Client: What is the target, and where does the binder sit?

Consultant: It is a DUF2487 domain-containing protein from Bacilli, possibly just one domain of it. The site combines helical surfaces with loops, and a 71-residue minibinder meets it through helices 1 and 3. All structures and binding effects here are computed, so they may be mistaken.

Client: These are the sequences.

Target: MKWQAKEIDLYLQAKEYVDTAIIPLVPISLEDDFKKTIQVGEFIALFCDELEKQFKGRVFQFPPYTYIKKQNLYGCLEKLIELETYLKKYGFRHVIYLTSDSTWEQTESSITQLIYISAISLEELDKKQITNELSKQVKQLLPMLMNKWQNES

Starting binder: MTEEERAERALRLQGEVFDVLKRLNARKGPIDEEAYRAFLALEARIRALGDPRLERFYRAMRAIVERRRAQ

The predicted pose of the binder on its target:
Amino acid sequence: MKWQAKEIDLYLQAKEYVDTAIIPLVPISLEDDFKKTIQVGEFIALFCDELEKQFKGRVFQFPPYTYIKKQNLYGCLEKLIELETYLKKYGFRHVIYLTSDSTWEQTESSITQLIYISAISLEELDKKQITNELSKQVKQLLPMLMNKWQNES
Amino acid sequence: MTEEERAERALRLQGEVFDVLKRLNARKGPIDEEAYRAFLALEARIRALGDPRLERFYRAMRAIVERRRAQ
């Protein structure tokens, strides 16, 4: 399900069963890495769209969390913990943050479920090639998602 | 079929139920009879899979759909 007003009436009817929030983490940087930072954000947005398509009916795609790219992301981490706590209060048993910003790989993950997805270049791919590659990467995530869903039952 | 394969198929089938429910919820007037028949047709596939969570989901949604149809 997506963050759209037209889907909310159905969500409220099926709330117990739509229990997994996915939130893309989108960096902003206007430094030397400006173009690469845009590509990172574009990739994770497309990845989350594909993830929602494959798991519609259990996954709810939230708006992206946007942040200034920094060496230290602890300030962002506090906000993500707050958002996770809020979402869990309202019935999201699983809150998953997804990023292609490698800065998060050095950030402590014990507080929040954060998944790093290695971005690939999309510039020379047509739409069918992009969809096929994203579908492949989303399928690689399936065993981890299944473990979370089985362990929370 | 492995437990993992059944669970994956259950997720896909839950997505199909949601697609039909979106059609049923597209308007507030009389129920879309074609969408209603499509919703009922999913029951046999859901029972054949044997996933308890998916069966609970379908029963809960069917109760809502049948109440709405009776209005």

Each mutant changes the binder and is compared with the incumbent, the best design so far. What do E3→R and E4→K do?

Consultant: Predicted binding is essentially unchanged, so the starting design stays. Both helix 1 positions only graze the target before and after, which may explain why reversing their charges matters little.

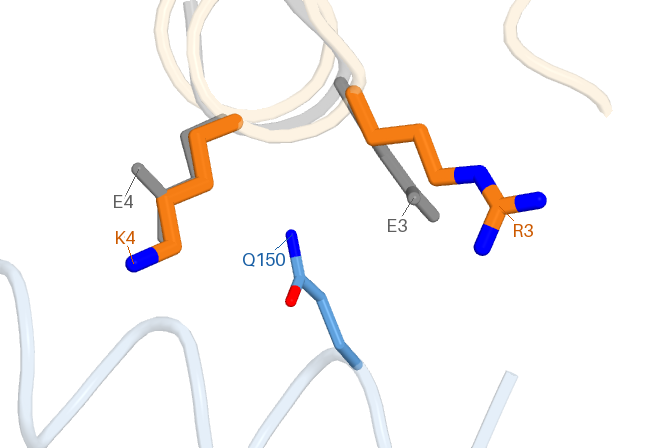
E3→R and E4→K near target Q150, with old side chains gray, new ones orange and target residues blue. These views use one predicted model apiece and draw its polar contacts as dashes; the text follows the consensus of the predictions, so the two can differ.

Client: And F57→Y with M61→V, in helix 3?

Consultant: The calculation strongly disfavors them. F57 rests on target Y17 and M61 on target A14, but the mutant cannot be placed reliably, so neither mutation can be singled out.

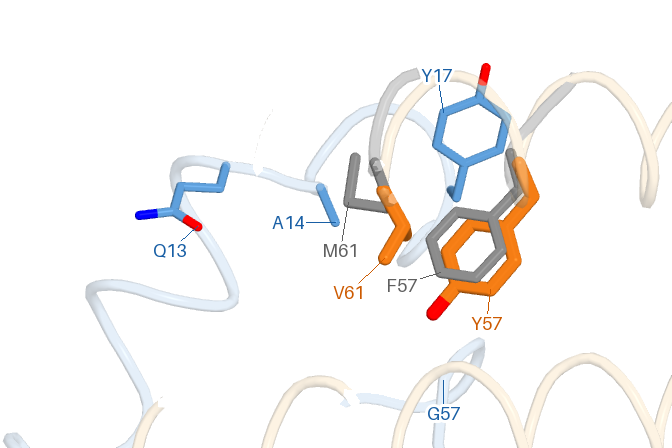
F57→Y and M61→V with target Q13, A14 and Y17.

Client: What about L11→F and I64→Y?

Consultant: The calculation has no real preference, and the incumbent stands. F11 covers target F55, R58 and W149 just as leucine does, and Y64 keeps target Q13. Extra contacts nearby bring no evident benefit.

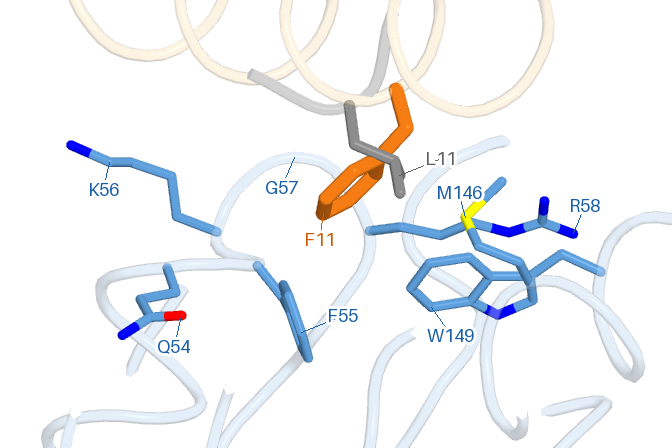
L11→F with target F55, R58 and W149.

Client: How do F57→V and A60→L fare?

Consultant: This mutant is predicted to bind more weakly. V57 still touches target Y17 and L60 now reaches it, but binder R53 loses its salt bridge to target D19. Valine's small size and poor helix propensity may also contribute.

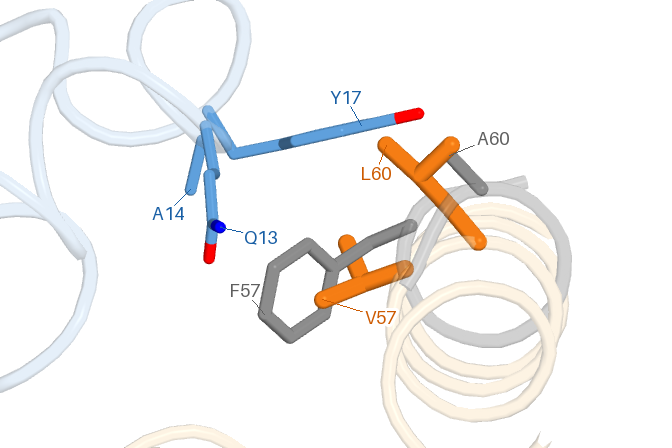
F57→V and A60→L with target A14 and Y17.

Client: What happens with E8→Y and R53→W?

Consultant: Predicted binding is stronger, making this the incumbent. E8 touches only target L142, whereas Y8 also packs against target F55 and K139 and hydrogen-bonds to Q54. W53 gives up arginine's salt bridge to target D19 and hydrogen bond to the Y17 backbone, and lies against target Y17, D19 and R58. Broader packing and removing a positive charge beside R58 could both help.

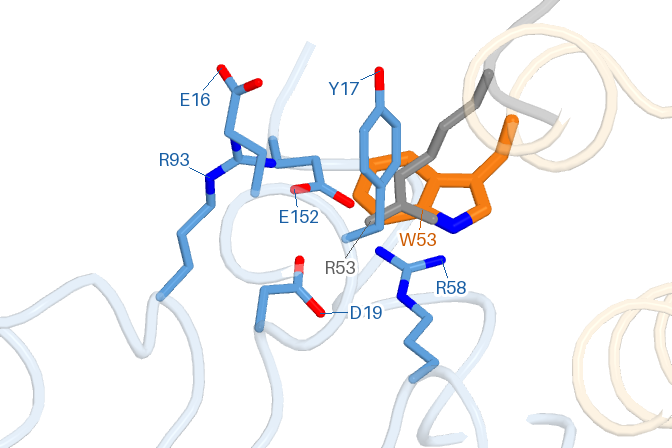
R53→W with target Y17, D19 and R58.

Client: E3→F together with A60→I?

Consultant: Predicted binding is much weaker. F3 gains packing on target M146 and Q150, and I60 keeps target Y17. However, binder E4 loses target L142 and P143, and binder N25 its hydrogen bond to target Q13. The added bulk may shift the binder.

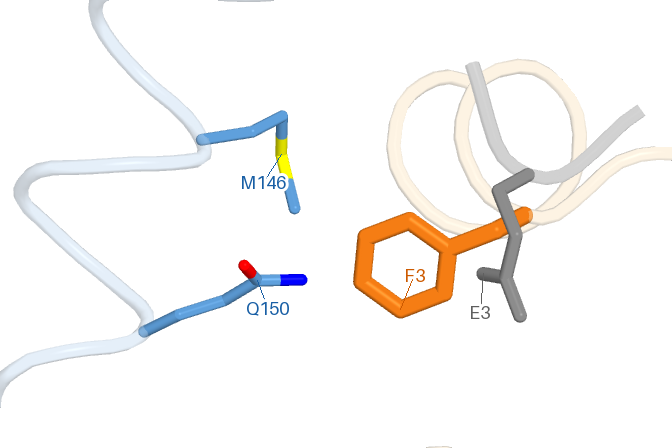
E3→F with target M146 and Q150.

Client: How about E4→D and L21→Y?

Consultant: They are disfavored by the calculation. E4 spans target L142, P143 and M146, while the shorter aspartate merely brushes L142. Y21 keeps target L10 and hydrogen-bonds to target Q13, but binder N25 loses its own bond there.

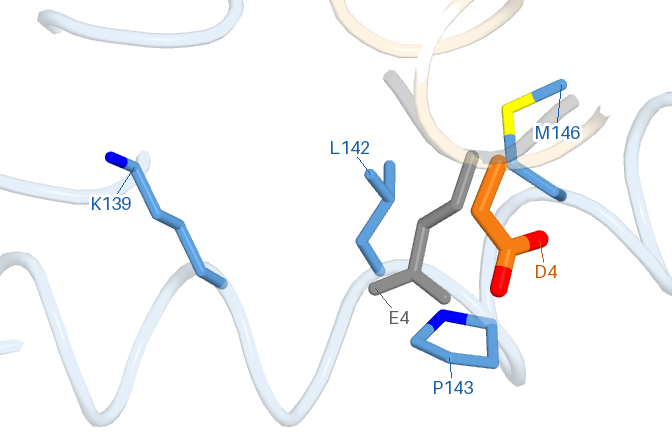
E4→D with target L142, P143 and M146.

Client: And E4→H with D19→L?

Consultant: The prediction is for weaker binding. Of glutamate's partners, H4 retains only target P143. L19 touches target K56 but cannot form aspartate's salt bridge with it. Either loss could matter.

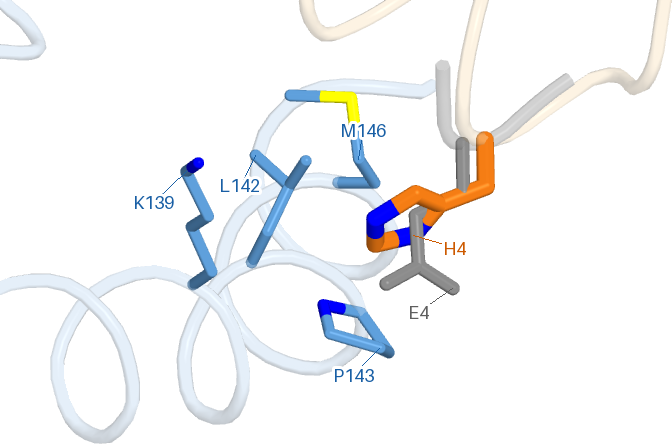
E4→H with target L142, P143 and M146.

Client: What do E4→M and W53→R give?

Consultant: The calculation disfavors this pair. M4 keeps glutamate's packing partners, which points suspicion at position 53. Arginine recovers its salt bridge to target D19, but again brings positive charge close to target R58.

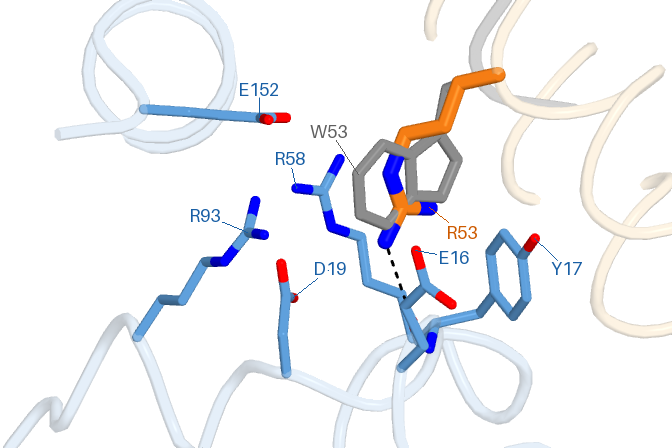
W53→R with target Y17, D19 and R58.

Client: What about F18→L and M57 in place of phenylalanine, F57→M?

Consultant: This mutant is predicted to bind more tightly and becomes the incumbent. L18 keeps target M1, L10 and G57 while losing A14 and V18, and M57 stays on target Y17. Binder Q14 gains a hydrogen bond to that tyrosine's backbone, and binder R56 packs against the residue. Slimmer side chains may let the helices settle more snugly.

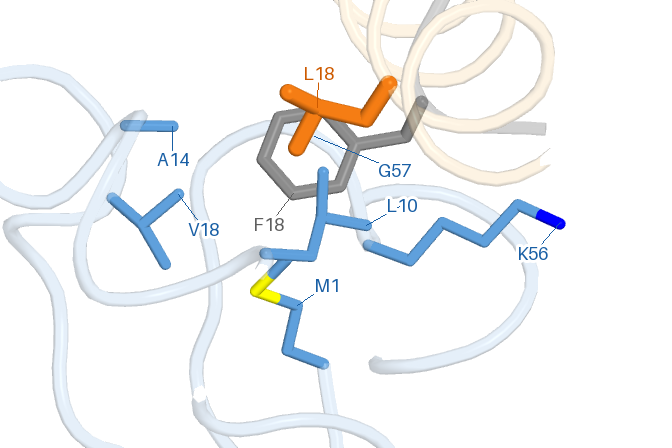
F18→L with target M1, L10, A14, V18 and G57.

Client: E3→P and L21→A?

Consultant: Predicted binding weakens. P3 largely lets go of target M146. Alanine scarcely reaches target L10, where leucine covers both L10 and Q13, so lost hydrophobic packing is a plausible cause.

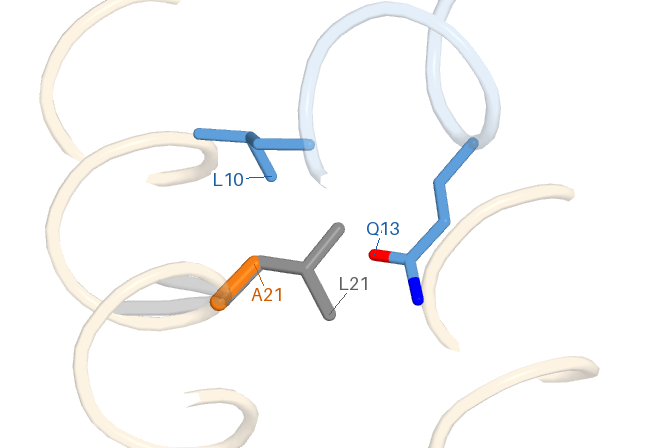
L21→A with target L10 and Q13.

Client: How do R12→E and W53→I compare?

Consultant: They are heavily disfavored by the calculation. R12, in helix 1, hydrogen-bonds to the backbone of target K53 and Q54; glutamate cannot donate such bonds and makes no lasting contact. I53 only skims target Y17 and loses target D19 and R58. Two anchors seem to go at once.

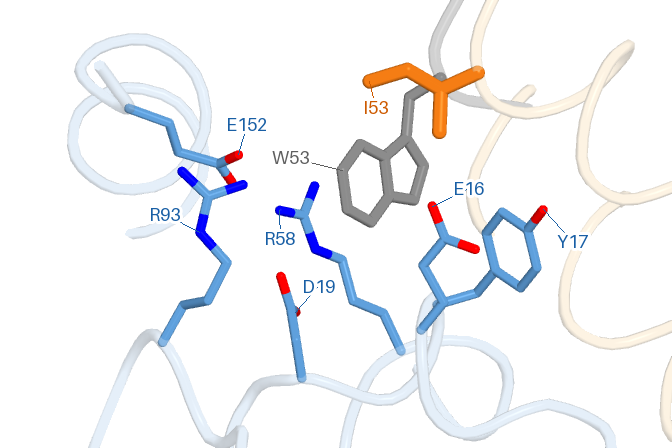
W53→I with target Y17, D19 and R58.

Client: And W53→R with M57→F?

Consultant: The mutant is predicted to bind more weakly. F57 touches target Y17 as methionine does, though binder R56 loses that contact. R53 sits near the like charge of target R58, here without a compensating salt bridge.

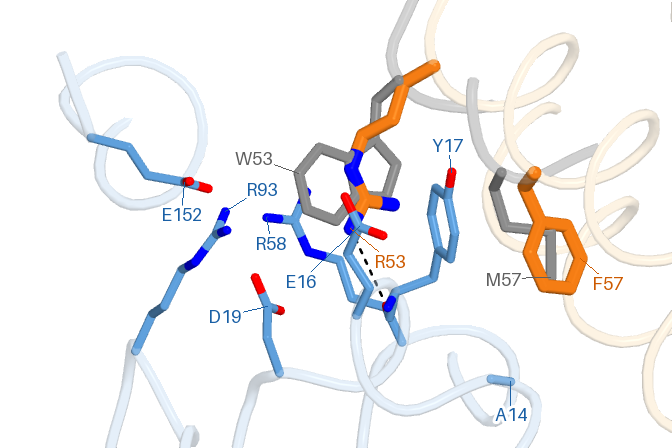
W53→R and M57→F with target Y17, D19 and R58.

Client: What happens with L21→M and M61→K?

Consultant: Predicted binding falls sharply. M21 preserves leucine's contacts. K61 trades packing on target Q13 and A14 for a hydrogen bond to the Q13 backbone and contact with Y17, while binder I64 loses Q13. A charge in this nonpolar spot is the likelier problem.

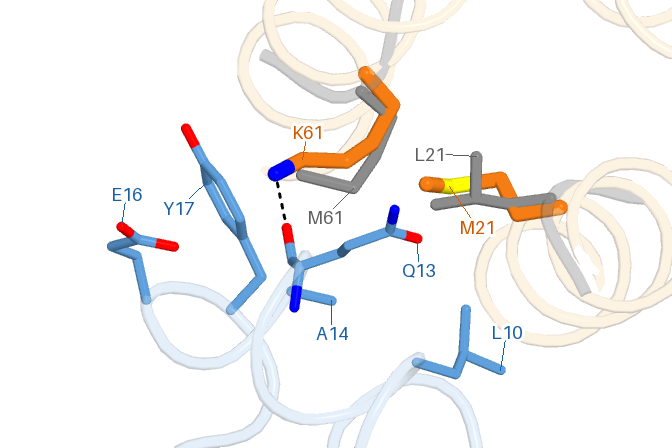
L21→M and M61→K with target L10, Q13, A14 and Y17.

Client: Y8→R plus W53→R?

Consultant: The calculation disfavors them. R8 keeps target L142 but loses F55 and K139, and binder R12 loses its hold on target Q54. R53 bridges to target D19 but again neighbors target R58, so both positions may suffer.

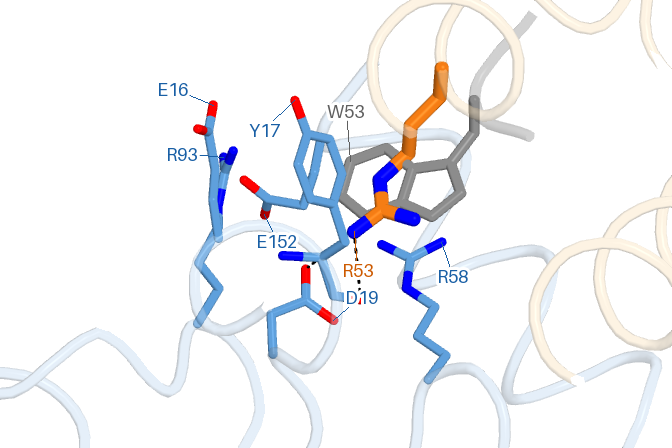
W53→R with target Y17, D19 and R58.

Client: How do L11→Y and Q14→E fare?

Consultant: They are favored by the calculation, giving a new incumbent. Y11 keeps target F55 and W149 and exchanges R58 for the hydrophobic L142 and M146. E14 gives up hydrogen bonds to the backbone of target Y17 and G57 but forms a salt bridge with target R58. Both changes suit their surroundings, and their contributions cannot be separated.

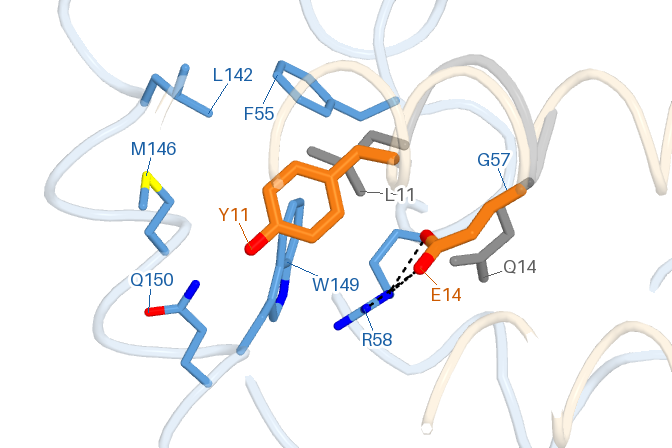
L11→Y and Q14→E with target F55, R58, L142, M146 and W149.

Client: And W53→Y with M61→E?

Consultant: Predicted binding is weaker, so the incumbent stays. W53 covers target Y17, D19, R58 and E152, whereas the smaller tyrosine keeps only R58. E61 hydrogen-bonds to target Q13 and Y17 but loses packing on Q13 and A14, apparently a poor exchange.

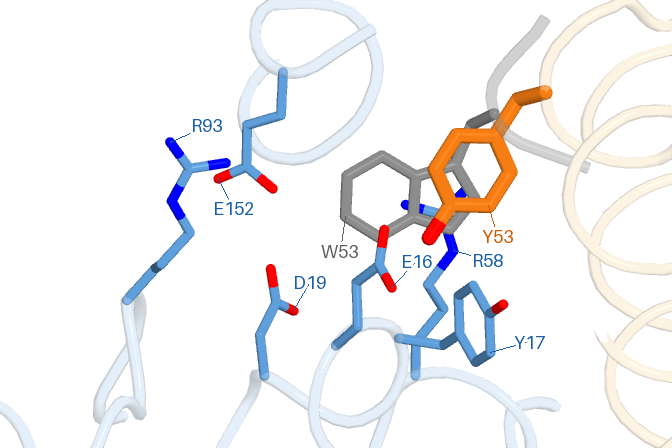
W53→Y with target Y17, D19, R58 and E152.

Client: Which design comes out best?

Consultant: The one carrying E8→Y, L11→Y, Q14→E, F18→L, R53→W and F57→M. It is predicted to bind far more tightly than the start, with a confidently modelled interface.

Final binder: MTEEERAYRAYRLEGEVLDVLKRLNARKGPIDEEAYRAFLALEARIRALGDPWLERMYRAMRAIVERRRAQ

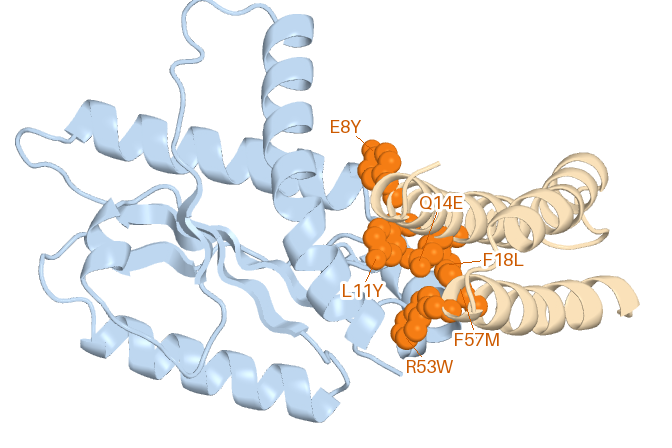
The final complex, target pale blue and binder pale orange, with side chains that differ from the start as orange spheres.

Client: So what does this target want?

Consultant: Every mutant changes two positions, so single preferences are inferences. On binder helix 1, the predictions favor tyrosines at 8 and 11 against the hydrophobic patch around target F55 and L142, and leucines at 18 and 21 against target L10. They favor acidic binder residues at 14 and 19, facing target R58 and K56, and arginine at 12 for the backbone of target Q54.

On helix 3, they favor tryptophan at 53 across target Y17, D19 and R58, and flexible, nonpolar methionines at 57 and 61 around target Y17 and A14. They argue against arginine or smaller side chains at binder 53, charges at 61, extra bulk at 60, and shortening 4 or 21.